Mutating a nanobody against Death on curing protein

The target is Death on curing protein from Granulicella: MIWRFLTVENIIALQAEQIDLYGGSHGLRDFGLLESAVSRAKNKVNYEPDATVPQVAASLSWGLVKNHAFIDGNKRIGLVSLIVFLGANGYRSVKSPMEESAMVLRAAASEITEDEWTAWVERSVAPLA

The starting nanobody, numbered sequentially along its chain: QVQLVQSGGGLVQAGGSLRLSCAASVRIPSIYNMGWYRQAPGKQRELVADISSGFITYYADSGKGRFTISRDNAKNTVYLQMNRLKPEDTAVYYCHAVSLMAGGVEAWGQGTQVTVSS

Here is the predicted structure of the unmutated complex.
Amino acid sequence: MIWRFLTVENIIALQAEQIDLYGGSHGLRDFGLLESAVSRAKNKVNYEPDATVPQVAASLSWGLVKNHAFIDGNKRIGLVSLIVFLGANGYRSVKSPMEESAMVLRAAASEITEDEWTAWVERSVAPLA
Amino acid sequence: QVQLVQSGGGLVQAGGSLRLSCAASVRIPSIYNMGWYRQAPGKQRELVADISSGFITYYADSGKGRFTISRDNAKNTVYLQMNRLKPEDTAVYYCHAVSLMAGGVEAWGQGTQVTVSS
């Protein structure tokens, strides 16, 4: 498996796009928290050789939502980064935007666990056709 | 509804270069995968290159090292720069966009002929 990882610079660019499209405040609150969230994907692949693309994508997105590294749009970047990571690694989402938004809100509010988030992501993807 | 309008094809001598352009009718967010396919007479349509979010690229072996895909999100346009063209690159080239989210639109451009003479 050749993995395609998102960089800190990629995530910053995606956040800027979300602010431009849907409003909010630009800005990174904490670079170290962003770096930590982004590193989760590589770390999971390194320590868990059987990890699947949906599982690694879920770890990345969870970190981005929970670490809250940006001034604004942390939920949005968590979802967008999930979708972009999946696409780069050969998967698309099969869940509606409404369901995706509801689940990200639950993750942000600590209404679901990381394991529950991961299970939902695993059920939410199909191979790119 | 997304409509894709292509330009930039034509006839070129072997070793030459062309740049294909594909403009979308609406803003295309980074959650779309955009790319280029080609189809030579009697062959199946094959992927040439794609780009996600403007910075994650894939190239098929046939064009790797010679072709460069890029995306200008402000202009809703994707480009394919084709250098060192060979007669084997002769085909109709199709621009493609697909949403990475469920229920999203898939769209194809009208096709652009590229002919590389020896």
């Amino acid at each position: 498996m050749i993995w395609r990882f998102l960089t800190v610079e990629n995530i910053i660019a995606l956040q800027a796009e979300q602010i431009d499209l849907y409003g909010g405040s630009h800005g990174l609150r904490d670079f170290g928290l962003l770096e930590s969230a982004v590193s989760r994907a590589k770390n999971k692949v390194n320590y868990e050789p059987d990890a699947t693309v949906p599982q690694v994508a879920a770890s990345l997105s969870w970190g981005l939502v929970k670490n809250h590294a940006f001034i604004d749009g942390n939920k949005r970047i968590g979802l967008v980064s999930l979708i972009v990571f999946l696409g780069a690694n050969g998967y698309r989402s099969v869940k509606s935007p409404m369901e995706e938004s509801a689940m990200v809100l639950r993750a942000a509010a600590s209404e679901i666990t990381e394991d529950e988030w991961t299970a939902w992501v695993e059920r939410s993807v199909a191979p790119l056709a | 509804q997304v409509q894709l309008v292509q330009s930039g094809g034509g006839l070129v001598q072997a070793g030459g270069s062309l740049r294909l352009s594909c403009a979308a009718s609406v803003r295309i967010p980074s959650i779309y995968n955009m790319g280029w396919y080609r189809q030579a007479p009697g062959k199946q349509r094959e992927l040439v290159a794609d780009i996600s979010s403007g910075f994650i690229t894939y190239y098929a072996d046939s064009g790797k090292g010679r072709f460069t895909i890029s995306r200008d999100n402000a202009k809703n346009t994707v480009y394919l720069q084709m250098n060192r063209l060979k007669p084997e690159d002769t085909a109709v080239y199709y621009c493609h966009a697909v949403s990475l989210m469920a229920g999203g639109v898939e769209a194809w451009g009208q096709g652009t002929q590229v002919t590389v003479s020896s």

All structures and binding outcomes here are computed predictions, not measurements.

Binder Leu100, in the CDR3 loop, rests against target Ile83, Gly87 and Leu128, and shares a backbone hydrogen bond with target Ser93. Would Leu100Tyr make a stronger or weaker binder?

Prediction: Weaker. The mutant has no reliable binding pose, perhaps because the aromatic ring is too bulky here. The starting design remains the template for further mutations.

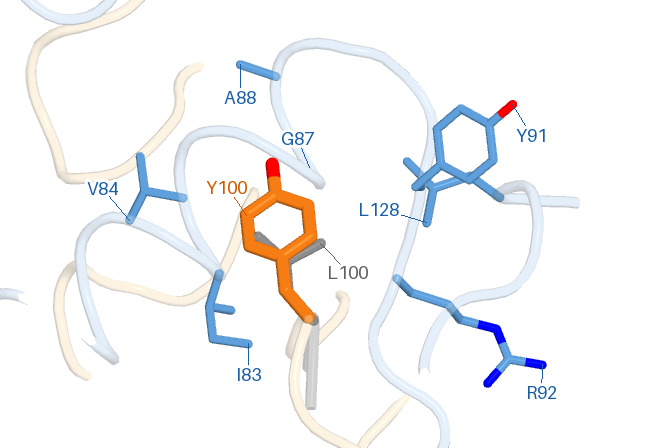
Leu100Tyr (old side chain gray, new orange) beside target Ile83, Gly87 and Leu128 (blue). Dashes in these pictures mark polar contacts in a single prediction; the text goes by what most predictions agree on, which may be fewer bonds.

The backbone of binder Thr57, in CDR2, hydrogen-bonds to target Arg4. Is the Thr57Lys mutant a poorer binder than the template?

Prediction: No, it is better, and becomes the template. Lys57 only grazes target Arg4, while binder Ser52 now meets target Ala88. These contacts do little to explain the gain.

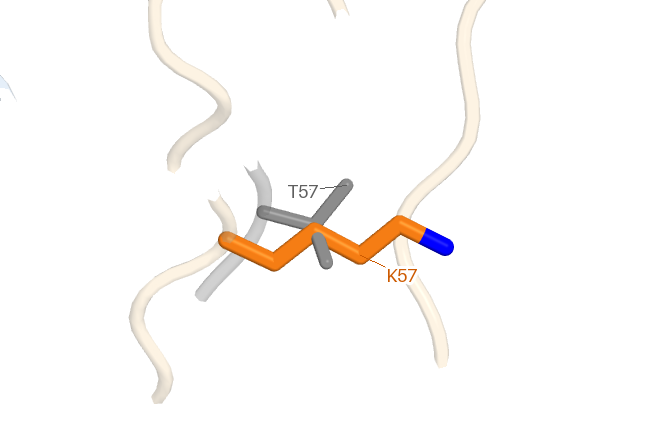
Thr57Lys, with no target residue close enough to draw.

Back in CDR3, binder Leu100 lies against target Ile83, Gly87 and Leu128. Does Leu100Pro damage binding?

Prediction: It doesn't; binding improves, and proline is kept. Pro100 retains the contact with target Ile83 and the backbone bond with target Ser93. Binder Asn33 gains a hydrogen bond to target Gly87's backbone, though binder Met101 leaves target Pro97. Proline restricts the backbone, which may hold the loop in a useful shape.

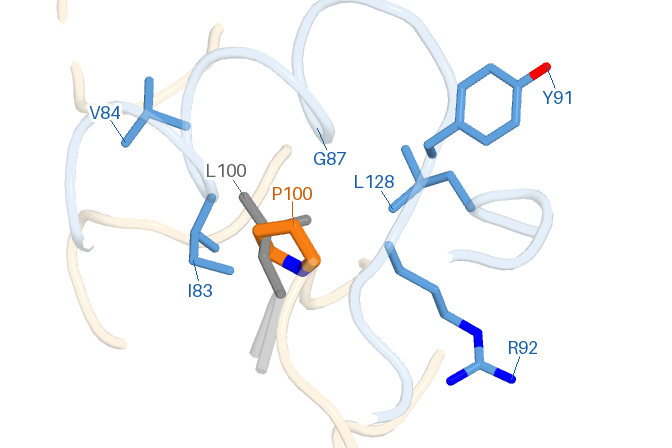
Leu100Pro beside target Ile83, Gly87 and Leu128.

Binder Ser52, in CDR2, lightly brushes target Ala88, as Ser99 in CDR3 does target Arg92 and Leu128. Would binding suffer with Ser52Ile + Ser99Thr?

Prediction: No, it would improve greatly, and both mutations join the template. The nanobody shifts, with Ile52 against target Val84 and Ala88 and Thr99 making no lasting contact. Binder Ile31 and Tyr32 gain contacts with target Val80 and Ile83, respectively. Isoleucine plausibly suits this hydrophobic helix face, but this mutant alone cannot separate the two mutations.

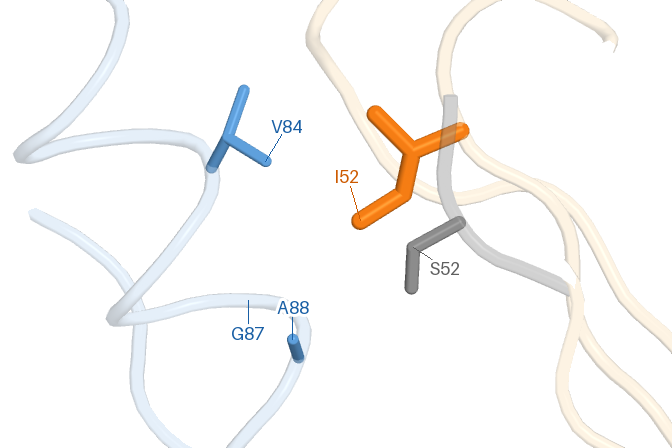
Ser52Ile beside target Val84, Gly87 and Ala88.

Binder Ile28, in CDR1, has no consistent contact with the target. Does Ile28Leu compromise binding?

Prediction: Yes, severely, so isoleucine stays. Leu28 also sits clear of the target, yet the pose moves, and binder Ile31, Tyr32 and Asn33 lose packing against target Val80, Ile83 and Gly87. Isoleucine's branching may support the shape of CDR1.

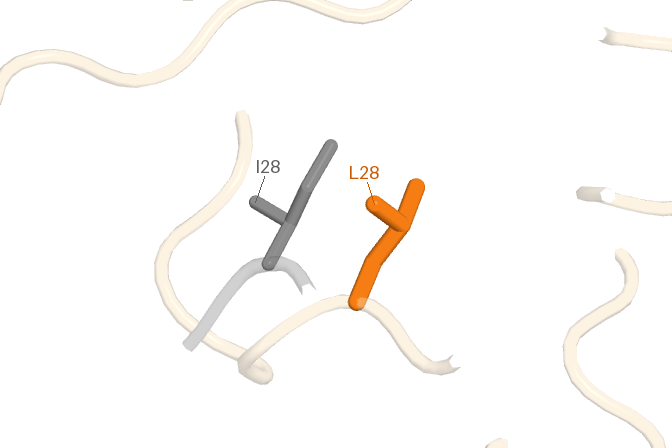
Ile28Leu, with no target residue in drawing range.

Binder Glu106, in CDR3, forms a salt bridge with target Arg92, touches target Leu128 and hydrogen-bonds to target Ala129's backbone. Would you call Glu106Gly a stronger or weaker binder?

Prediction: Stronger, and it becomes the template. Gly106 only skims target Arg92, but binder Asn33 reaches target Leu128, and binder Tyr37 and His96 settle against target Ala129. Removing the side chain may let the target's tail nestle closer, outweighing the lost salt bridge.

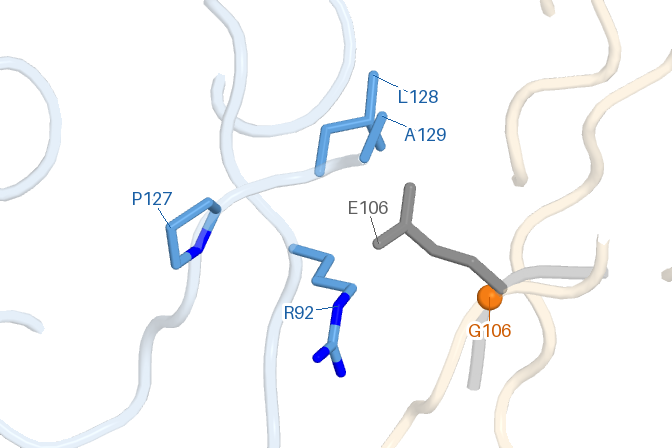
Glu106Gly beside target Arg92, Leu128 and Ala129.

Binder Tyr32, in CDR1, leans on target Ile83, and the backbone of Gly104 in CDR3 hydrogen-bonds to target Arg92. Is Tyr32Leu + Gly104Ala a poorer binder than the template?

Prediction: Yes, much poorer, and both are dropped. No dependable pose emerges. Losing either the aromatic ring or glycine's backbone freedom could be responsible.

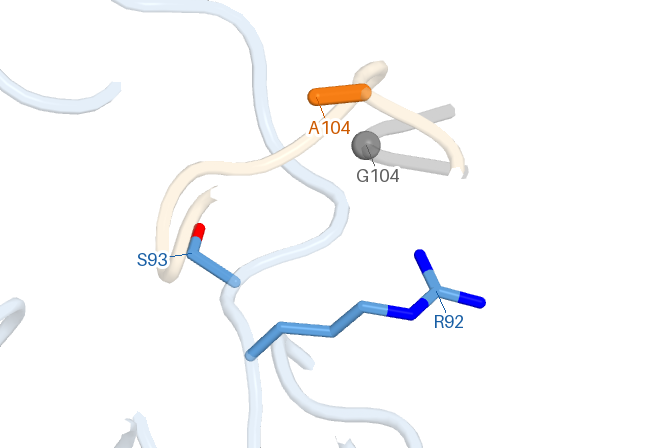
Gly104Ala beside target Arg92 and Ser93.

Binder Ser53, in CDR2, hydrogen-bonds to target Glu17, while binder Gly104 has its backbone bond to target Arg92. Does Ser53His + Gly104Trp damage binding?

Prediction: It does; binding suffers badly, and the template stands. His53 keeps a bond to target Glu17 and touches target Leu14, but Trp104 loses the bond to target Arg92. Replacing glycine may distort CDR3, though histidine could also contribute to the loss.

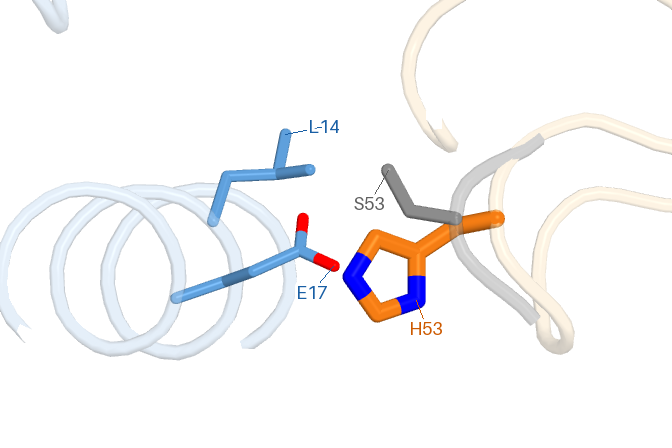
Ser53His beside target Leu14 and Glu17.

Binder Ile52 now covers target Val84, Gly87 and Ala88. Would binding suffer with the reversion Ile52Ser?

Prediction: Yes, heavily, so isoleucine is retained. Ser52 scarcely reaches target Ala88, and binder Tyr37 and His96 lose target Ala129. With binder Thr99 unchanged, this isolates the value of Ile52, which probably buries a nonpolar patch that small, polar serine cannot.

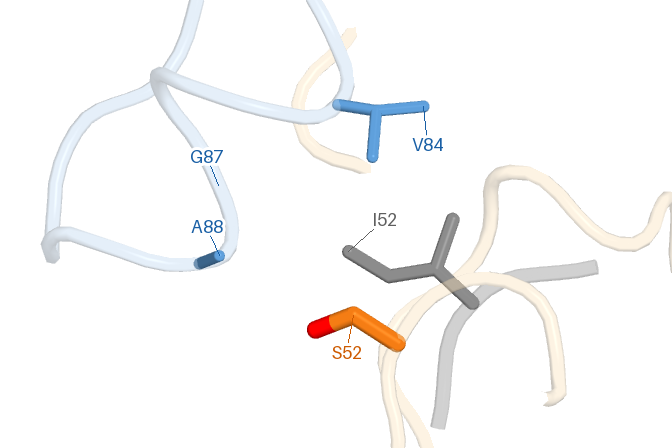
Ile52Ser beside target Val84, Gly87 and Ala88.

Binder Asn33, in CDR1, hydrogen-bonds to target Gly87's backbone and touches target Leu128. Ile56, in CDR2, sits against target Asn10 and Leu14. Does Asn33Glu + Ile56Val compromise binding?

Prediction: Yes, sharply, and neither is kept. The mutant cannot be placed with confidence. Charged glutamate cannot donate a hydrogen bond as asparagine's side chain does, and valine has less reach than isoleucine; either might matter.

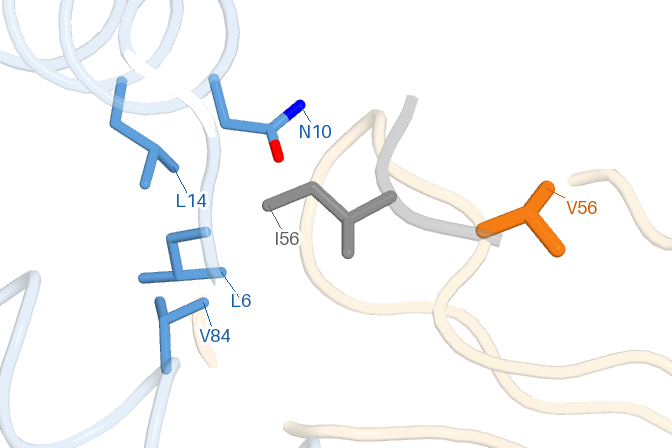
Ile56Val beside target Leu6, Asn10, Leu14 and Val84.

The backbone of binder Gly103, in CDR3, hydrogen-bonds to target Arg92. Would Gly103Gln give a stronger or weaker binder?

Prediction: Neither; it is comparable, and the template keeps glycine. Gln103 makes no persistent target contact, suggesting that this hydrogen bond is dispensable.

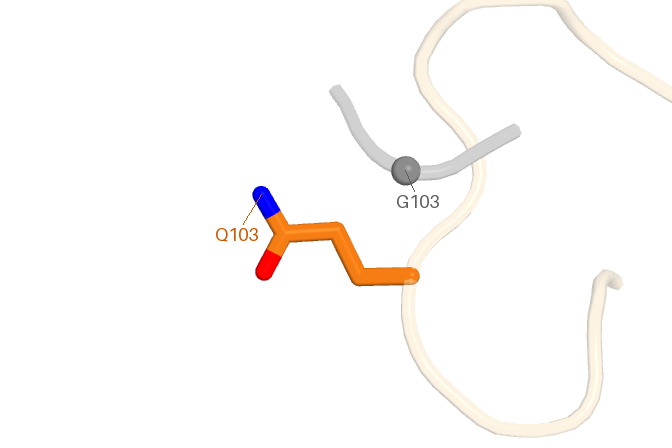
Gly103Gln, with the template overlaid on the mutant's pose and no target residue near enough to draw.

Binder Tyr58, in CDR2, lies against target Arg4. Is Tyr58Thr a poorer binder than the template?

Prediction: No, it is about equivalent, and tyrosine stays. Thr58 still touches target Arg4, so the ring seems unnecessary. Binder Asp50 loses its salt bridge to that arginine at no evident net cost.

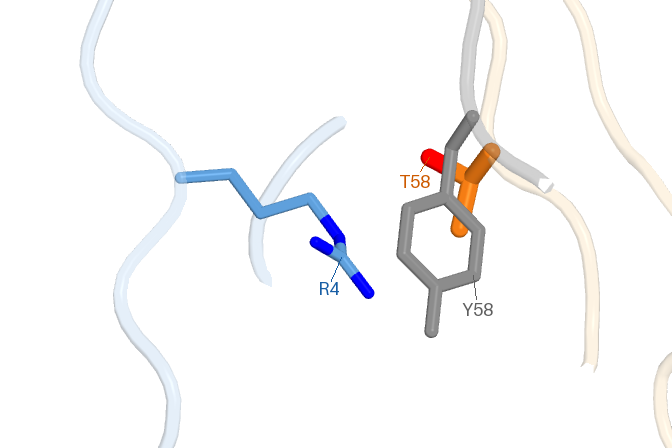
Tyr58Thr beside target Arg4.

In CDR1, binder Ser30 hydrogen-bonds to target Glu17, while binder Asn33 engages target Gly87 and Leu128. Does Ser30Arg + Asn33Phe damage binding?

Prediction: It does, by a wide margin, and both are discarded. Arg30 forms a salt bridge with target Glu17, while Phe33 touches target Gly87 and Ala88 without the old hydrogen bond. The pose shifts, pulling binder Ile31 and Tyr32 off target Val80 and Ile83. Added bulk at either position may displace CDR1.

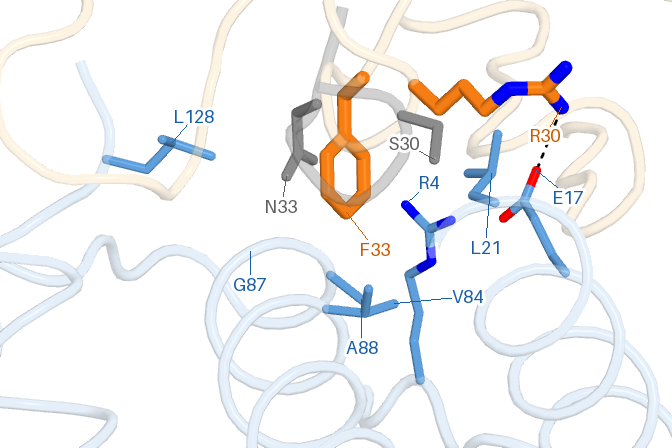
Ser30Arg + Asn33Phe beside target Glu17, Gly87, Ala88 and Leu128.

Binder Asp50, in CDR2, makes a salt bridge with target Arg4. Would binding suffer with Asp50Glu?

Prediction: Yes, greatly, so aspartate remains. No convincing pose is found. The charge is unchanged, and Tyr58Thr tolerates losing this bridge, so the likelier problem is fitting a longer side chain.

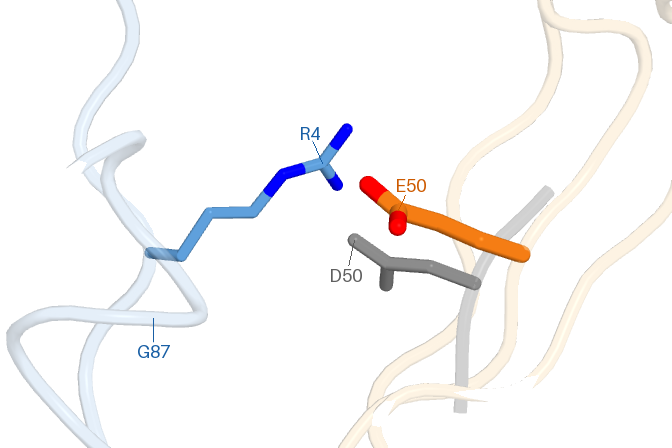
Asp50Glu beside target Arg4 and Gly87.

Binder Ser53 offers a hydrogen bond to target Glu17. Does Ser53Thr compromise binding relative to the template?

Prediction: Yes, severely, and serine is kept. Thr53 loses the bond and only brushes target Leu14 and Glu17. Its extra methyl group may crowd the site, which would also fit the result for the mutant carrying histidine here.

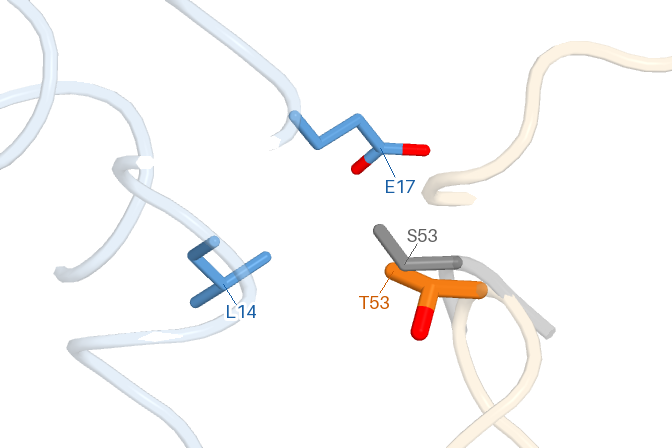
Ser53Thr beside target Leu14 and Glu17.

In the current template, binder Pro100 rests on target Pro97. Would Pro100Ala make a stronger or weaker binder?

Prediction: Much weaker, so proline stays. Ala100 has no stable target contact, and the nanobody moves. Binder Asn33 loses packing with target Gly87 and Leu128, and binder Tyr37 leaves target Ala129. Since proline outperforms both larger leucine and smaller alanine, its rigid ring probably matters.

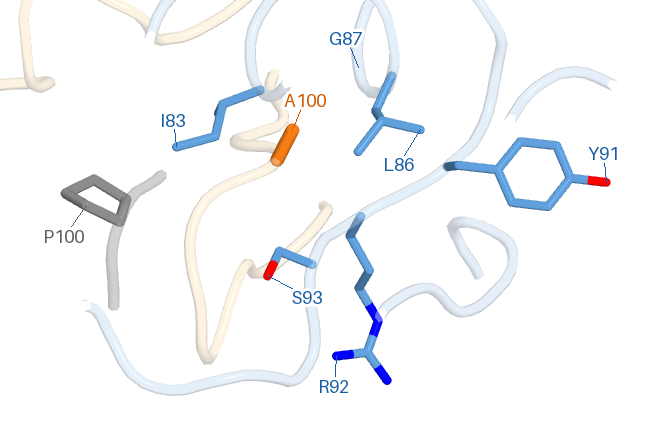
Pro100Ala beside target Ile83, Gly87 and Ser93, with the template overlaid on the mutant's pose.

The best design carries Ser52Ile + Thr57Lys + Ser99Thr + Leu100Pro + Glu106Gly, has a confidently modeled interface, and is predicted to bind far better than the start: QVQLVQSGGGLVQAGGSLRLSCAASVRIPSIYNMGWYRQAPGKQRELVADIISGFIKYYADSGKGRFTISRDNAKNTVYLQMNRLKPEDTAVYYCHAVTPMAGGVGAWGQGTQVTVSS

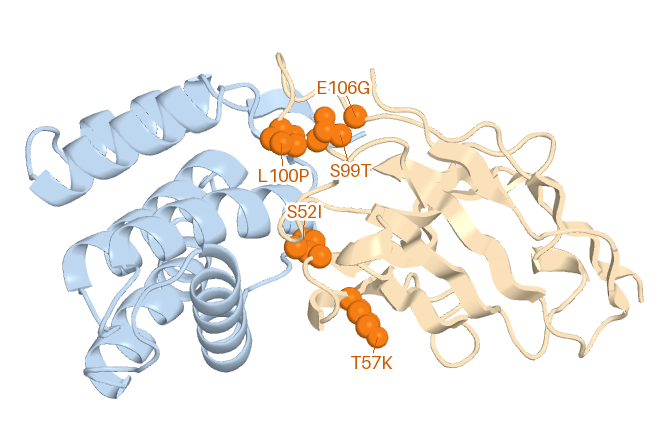
The final complex, with the target pale blue, the binder pale orange and the mutated side chains as orange spheres.

The predictions favor a binder that covers the target's hydrophobic helix face at Val80, Ile83, Val84, Gly87 and Ala88. Binder Ile31, Tyr32 and Ile52 do this, with the clearest evidence for a sizable nonpolar side chain at position 52. Around them, compact polar residues are favored: binder Asp50 against target Arg4, binder Ser53 against target Glu17 and, less certainly, binder Asn33 against target Gly87.

In CDR3, the predictions favor proline at 100 and glycine at 106, with binder Tyr37, His96 and Trp108 gathered around target Ala129. Binder Lys57 helps for unclear reasons, while positions 58 and 103 tolerate the substitutions tried. Binder Gly104 looks worth keeping, though it is only ever replaced alongside another mutation. The predictions argue against extra bulk at binder positions 50 and 53, and against assuming that a conservative swap is harmless, even away from direct contact, as at binder Ile28.